The target is the flagellar secretion chaperone FliS from Gammaproteobacteria.

Target sequence: MLDFAQGYQAYQHTSVNVKASGADIHSLVLMLFEGFLDELARVEGHIQAKRFDKKAAGVEKLLKILGGLDASLDQEKGGEVALNMHNLYQHCGHSILRASMKNNIAELEHVREVMTNLQEGWQGLLNKA

Starting nanobody, numbered sequentially rather than by an antibody scheme: EVQLVESGGGLVQAGGSLRLSCAASGSILLHINMRWYRQAPGKQRELVASIFLLGRTKYVDSVKGRFTISRDNAENTLYLQMNSLKPEDTAVYYCWDLVFNGGVRSYWGQGTQVTVSS

Modelled complex:
Amino acid sequence: MLDFAQGYQAYQHTSVNVKASGADIHSLVLMLFEGFLDELARVEGHIQAKRFDKKAAGVEKLLKILGGLDASLDQEKGGEVALNMHNLYQHCGHSILRASMKNNIAELEHVREVMTNLQEGWQGLLNKA
Amino acid sequence: EVQLVESGGGLVQAGGSLRLSCAASGSILLHINMRWYRQAPGKQRELVASIFLLGRTKYVDSVKGRFTISRDNAENTLYLQMNSLKPEDTAVYYCWDLVFNGGVRSYWGQGTQVTVSS
């Protein structure tokens, strides 16, 4: 089974052939949110089952997915909202690292709330297209 | 810290309209999700409508087509336009906001009473 970072890279290569349209980019971003939330659930399970080697691997995947989401921001045209979104993704990354250090799933549930809300909001852009 | 203040409630005849406002103040970088909730006497608080960071809206089925949630980012104000009001809409209406301001936290307003007479 491919981890999400590898699946994202394969999907990006396919998208090069389709041309970057708003619908293609929005679909990629939604896939990243879904993969993030799936991996977050796995990391929570690893912490609870004390599978710390798998937790560490999962945390690395979460940070890579956040990096992909951050890279999707249009900093030149997005203005203050894009900057604030960048900082929000950094906040989530720091929260994940702190949760991993403390093996504390409560902080991961906070990140889940944020990312679920962002995912739902992003679906609105796709539906408008 | 963030403070939410609702206004615009009152007494209205069935079939009438009201517009609720929720003024947000404080240090706010993003409104990740803003919502209206309501609580009728003897009932639990229920979600009425939600508006997300990028403008997507969602509504509970009982208010679809009658209520419209909107937001004015320049004034940091959330609105609920309530049309075709029914006695069943009688409740205290609460504003809720999931805010990013360097950290993430949710806030509640104190509520505004809406009473719909038959």

Every structure and binding effect described here is computed, not measured.

The first candidate, p.Arg56Thr/p.Phe100Lys, is predicted to bind worse than the starting design, our initial baseline. In the binder's CDR2, Thr56 hydrogen-bonds to the backbone of target Gly121, whereas arginine bonded to that of Glu120. In CDR3, Phe100 lay against target Asn87, Leu88 and His91, but lysine retains only His91. The binder also shifts, weakening its hold on target Asn84 and Asn117.

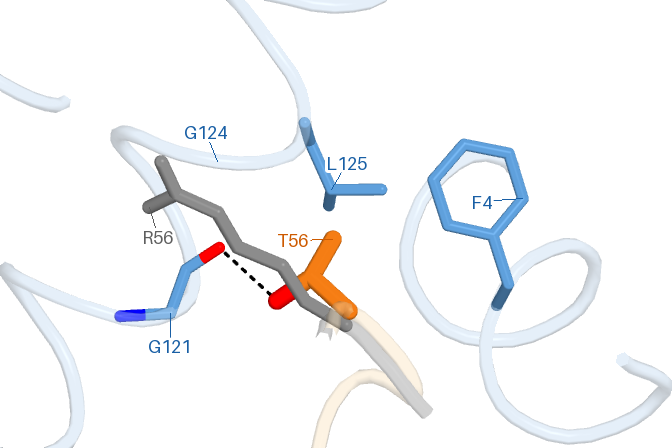
The p.Arg56Thr site by target Phe4, Gly121, Gly124 and Leu125, with the old binder overlaid on the new pose (old side chain gray, new orange, target blue). These views use one predicted model apiece and draw its polar contacts as dashes; the text counts only contacts that most of the models share.

Next comes p.Arg56Thr alone, and predicted binding improves greatly. Threonine again bonds to the target's Gly121 backbone and rests against Gly124 and Leu125. Glycines leave a helix's backbone exposed, which probably suits a short hydroxyl-bearing residue better than a long, flexible arginine. This becomes the baseline, and points to Lys100 as the earlier liability.

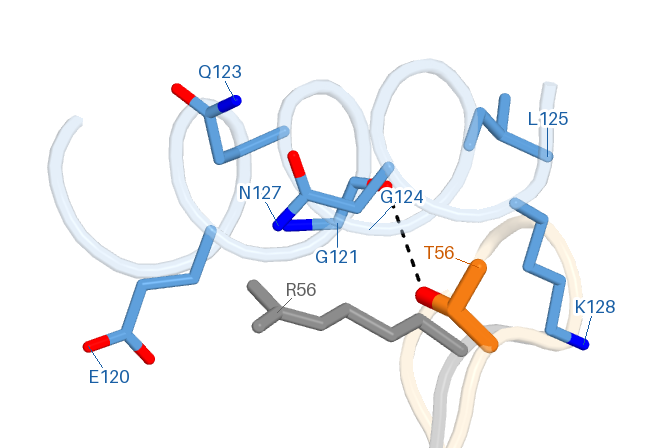
The p.Arg56Thr swap near target Glu120, Gly121, Gly124 and Leu125.

With p.Leu30Ser, the modelled grip on the target loosens sharply. Leu30 in CDR1 touched target Asn84, Met85 and Leu88; serine reaches only Asn84, and the neighbouring binder residue Leu29 loses its backbone hydrogen bond there. Serine is probably too small and polar to cover the hydrophobic methionine and leucine.

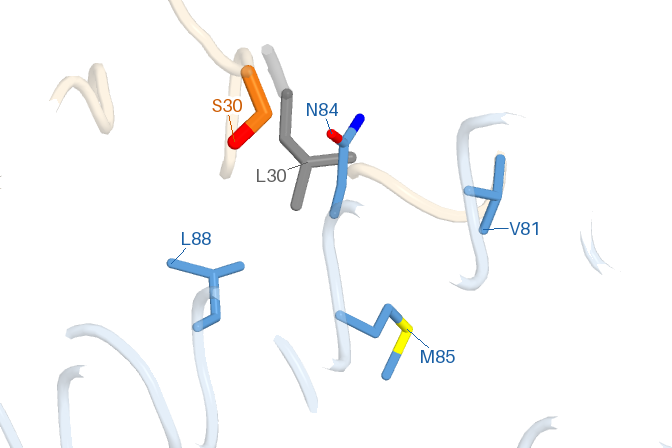
The p.Leu30Ser swap beside target Val81, Asn84, Met85 and Leu88.

Carrying p.Phe52Leu/p.Phe100Met, the binder is expected to attach far less firmly. Phe52 in CDR2 covered target Asn117, Glu120 and Gly121, while Phe100 covered the Leu88 patch. Both replacements are hydrophobic but lack a flat ring. No reliable binding position emerges, so their contacts and separate effects are unknown.

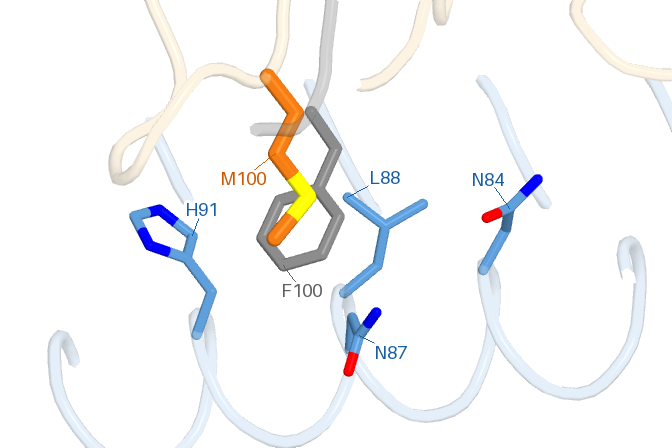
The p.Phe100Met site with target Asn84, Asn87, Leu88 and His91.

If the binder acquires p.Phe52Gly, the predicted complex is much less stable. Glycine only grazes target Asn117, and the binder's Thr56 loses contact with Gly124 and Leu125. Other binder residues gain contacts, but evidently these cannot replace a ring lying across the helix.

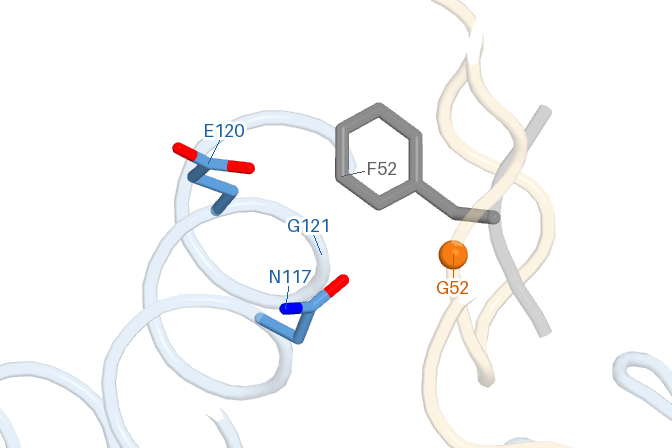
The p.Phe52Gly swap facing target Asn117, Glu120 and Gly121.

Against the baseline, p.Ile32Phe is computed to bind far worse. Ile32 in CDR1 rested on target Leu88, and with phenylalanine the binder cannot be placed with confidence. The ring may be too bulky here, though no dependable structure confirms that.

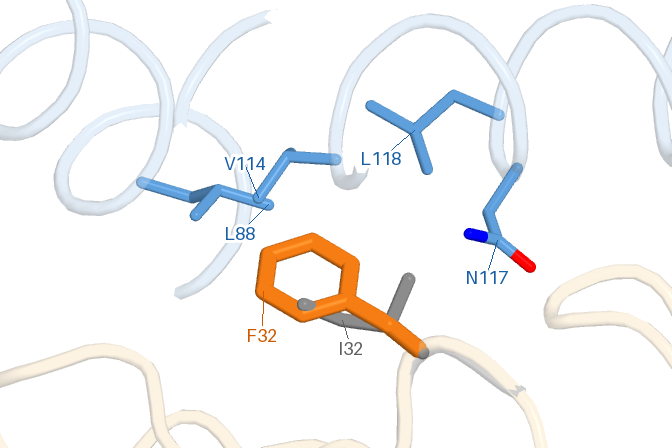
The p.Ile32Phe variant overlaid on the earlier pose, near target Leu88, Val114, Asn117 and Leu118.

For p.Leu53Ile/p.Val104His, predicted binding worsens greatly. Leu53 in CDR2 met target Met85, and Val104 in CDR3 met Val114, both hydrophobic pairings. Isoleucine branches closer to the backbone, and histidine is larger and more polar. Either could disturb the fit, but the binding position is too uncertain to tell.

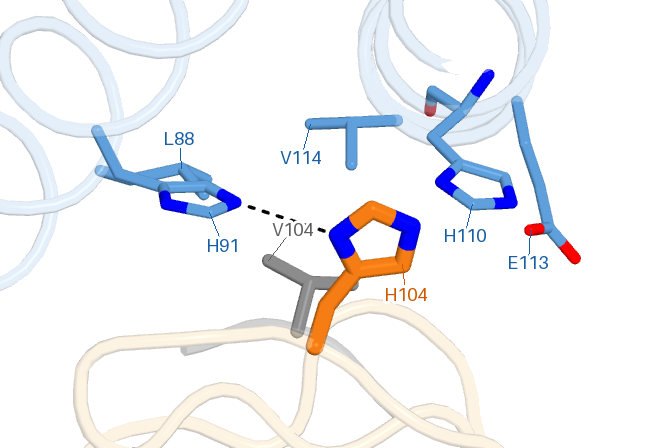
The p.Val104His site among target Leu88, His91, His110, Glu113 and Val114.

The modelled grip of p.Lys58Met/p.Phe100Tyr loosens. Tyr100 keeps the ring's contacts and adds a hydrogen bond to the backbone of target Asn87. Lys58 in CDR2 only brushed target Glu120 in this baseline, and methionine makes no lasting contact. Losing a positive charge near the glutamate or partly burying a hydroxyl could be costly; the contacts do not settle which.

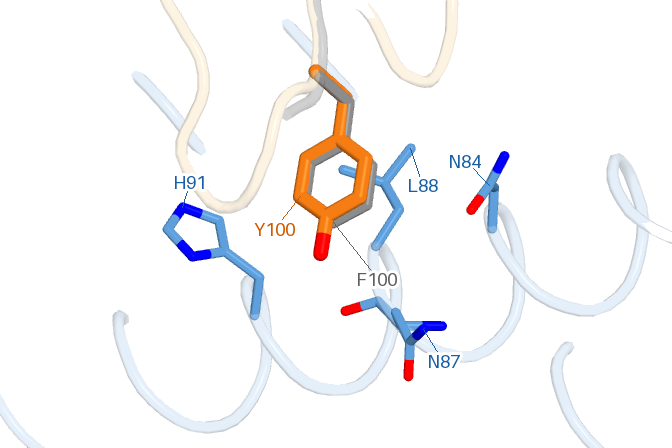
The p.Phe100Tyr swap beside target Asn84, Asn87, Leu88 and His91.

With p.Leu29Gln/p.Trp96Asn, the binder is expected to attach more firmly. Gln29 in CDR1 touches target Asn84 and bonds to it through the backbone, just as leucine did. At the base of CDR3, Trp96 skimmed target Glu113, while asparagine has no stable target contact. The contacts do not explain the gain, and neither swap can claim it alone. Both enter the baseline.

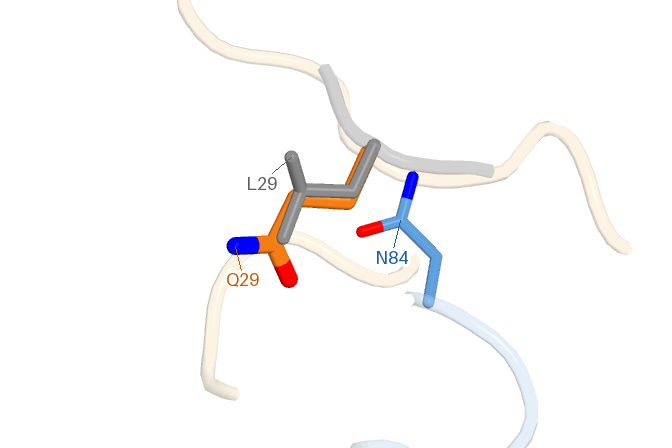
The p.Leu29Gln swap next to target Asn84.

Given p.Phe52Thr, the predicted complex is less stable. Threonine touches target Gly121 but gives up Asn117 and Glu120. The binder's Gly102 gains a backbone bond to target His91, while its Thr56 and Leu98 lose Leu125 and Asn117, respectively. As with glycine, a smaller residue seems to cover too little of the helix.

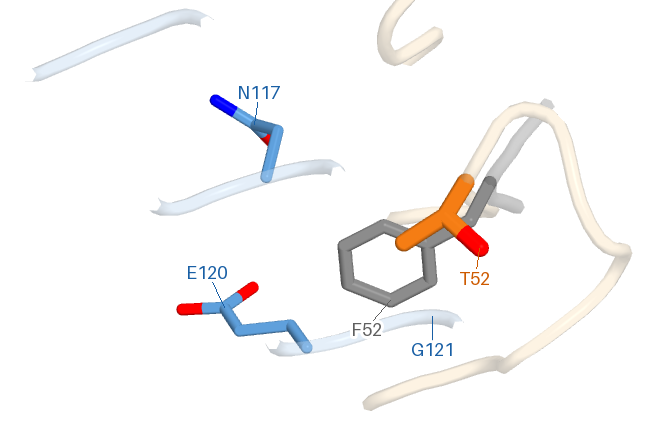
The p.Phe52Thr swap facing target Asn117, Glu120 and Gly121.

The candidate p.Gln29Leu/p.Asn33Lys is computed to bind far worse than the baseline. Restored Leu29 keeps the backbone bond to target Asn84 but not the packing. In CDR1, Lys33 still touches and hydrogen-bonds to target Asn117, as asparagine did, while the binder's Thr56 loses Leu125. These modest changes hardly explain so large a drop, although a long, charged residue may fit poorly at position 33.

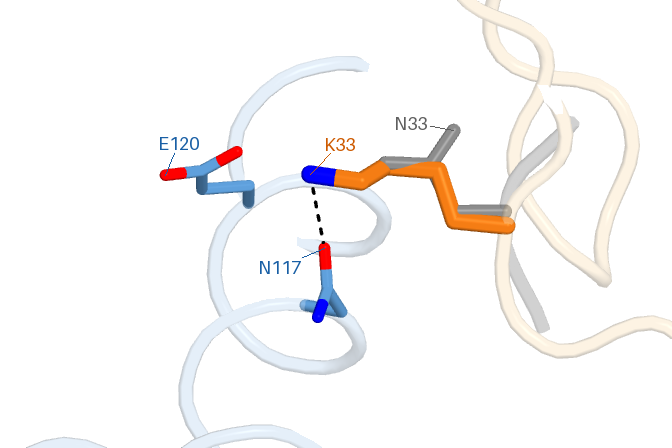
The p.Asn33Lys swap near target Asn117 and Glu120.

With p.Leu54Trp, predicted binding improves. Leu54 in CDR2 touched just Trp122 of the target. Tryptophan reaches Gly7, Tyr8, Tyr11, Phe33, Met85, Leu118, Gly121, Trp122 and Leu125, and hydrogen-bonds to the Leu118 backbone. Its broad ring appears to fill an aromatic, hydrophobic pocket while offering an NH donor. Trp54 joins the baseline.

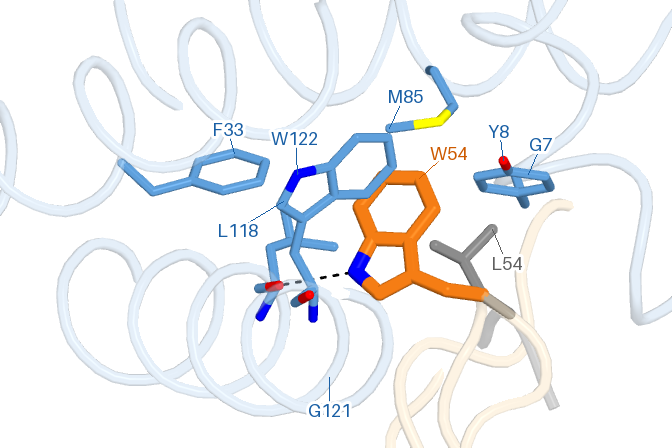
The p.Leu54Trp swap among target Gly7, Tyr8, Phe33, Met85, Leu118, Gly121 and Trp122.

Under p.Leu30Phe/p.Trp54Arg, the modelled grip loosens sharply. Arg54 keeps only target Met85, Trp122 and Leu125 and loses the hydrogen bond, while Phe30 gives up Met85. The binder shifts, and its Gln29 leaves target Asn84. A charge in the hydrophobic pocket is a plausible cause, but the extra bulk at position 30 may contribute.

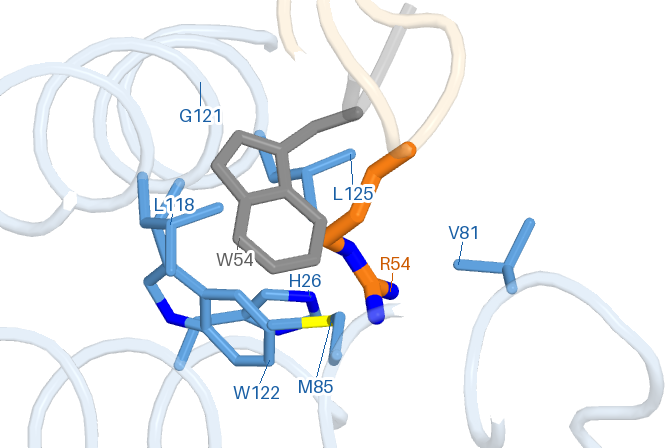
The p.Trp54Arg swap near target Met85, Leu118, Gly121, Trp122 and Leu125.

Bearing p.Gln29Ser/p.Trp54Asn, the binder is expected to attach less firmly. Ser29 preserves glutamine's contacts with target Asn84. Asn54 touches only target Gly121, bonding to its backbone, and the binder's Ile32 loses Val114. The vacated pocket is the likelier explanation, though the swaps are not tested separately.

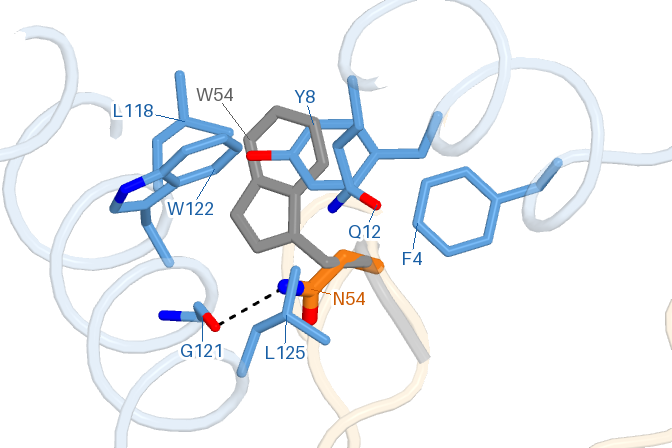
The p.Trp54Asn swap near target Tyr8, Leu118, Gly121, Trp122 and Leu125.

Should the binder acquire p.Arg35Thr/p.Leu53Phe, the predicted complex is much less stable. Arg35 in CDR1 lightly touched target Glu113 and Asn117, and Leu53 sat against Gly7 and Met85. Lost charge or a crowding ring might be responsible, but there is no trustworthy arrangement to inspect.

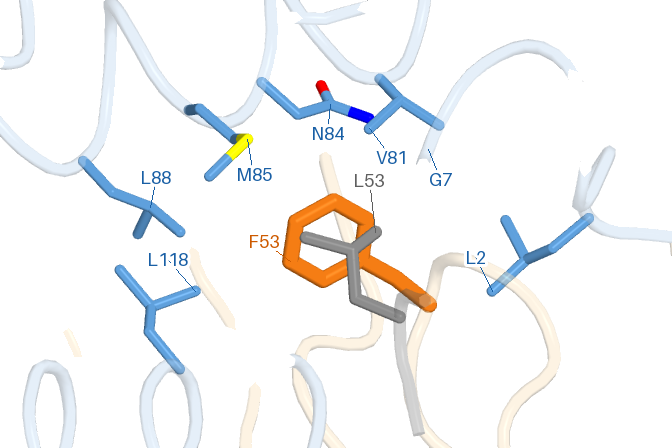
The p.Leu53Phe site among target Gly7, Val81, Asn84, Met85 and Leu88.

Relative to the baseline, p.Thr56Ile is computed to bind worse. Isoleucine keeps target Gly124 and Leu125 and adds Lys128, but cannot make the hydrogen bond to the Gly121 backbone. Both residues branch near the backbone, so threonine's hydroxyl probably matters more than the added packing.

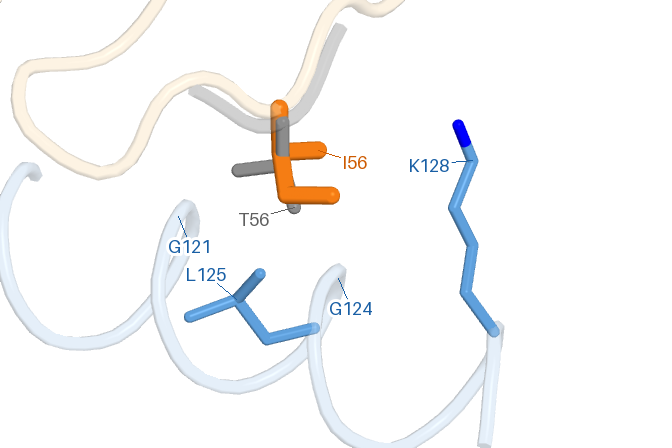
The p.Thr56Ile swap beside target Gly121, Gly124, Leu125 and Lys128.

The best design overall is p.Leu29Gln/p.Leu54Trp/p.Arg56Thr/p.Trp96Asn, with a confidently modelled interface and far better predicted binding than the start.

Final sequence: EVQLVESGGGLVQAGGSLRLSCAASGSIQLHINMRWYRQAPGKQRELVASIFLWGTTKYVDSVKGRFTISRDNAENTLYLQMNSLKPEDTAVYYCNDLVFNGGVRSYWGQGTQVTVSS

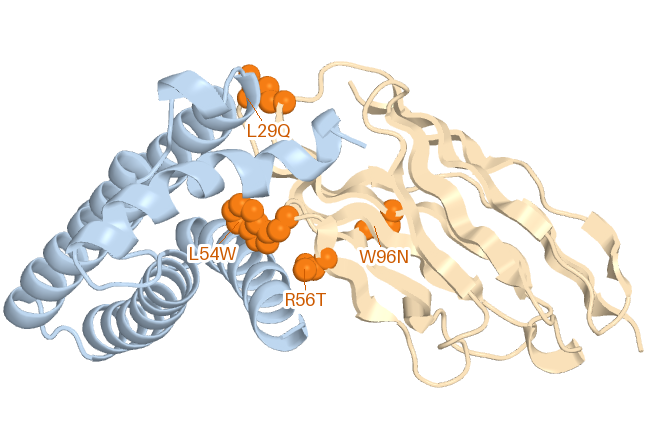
The whole final complex, with the target pale blue, the binder pale orange and the side chains changed from the start as orange spheres.

On this target, the predictions favor a CDR2 with tryptophan at 54 in the pocket around target Tyr8, Phe33 and Trp122, a short hydroxyl-bearing residue at 56 for the Gly121 backbone, and phenylalanine at 52 across the same helix. They also favor medium aliphatic residues at binder positions 30 and 32 over the target's Met85 and Leu88 patch.

Support is less direct for the binder's Leu53, Phe100 and Val104 as hydrophobic contacts, Asn33 bonding to target Asn117, and Lys58, which forms a salt bridge with target Glu120 in the final model. These change only alongside other swaps, and Gln29 and Asn96 are likewise favored only as a pair. The predictions argue against shrinking binder residues 30 or 52, placing a ring at 32, or putting arginine or isoleucine at 56. More tentatively, they discourage small polar or charged residues at 54 and lysine at 100.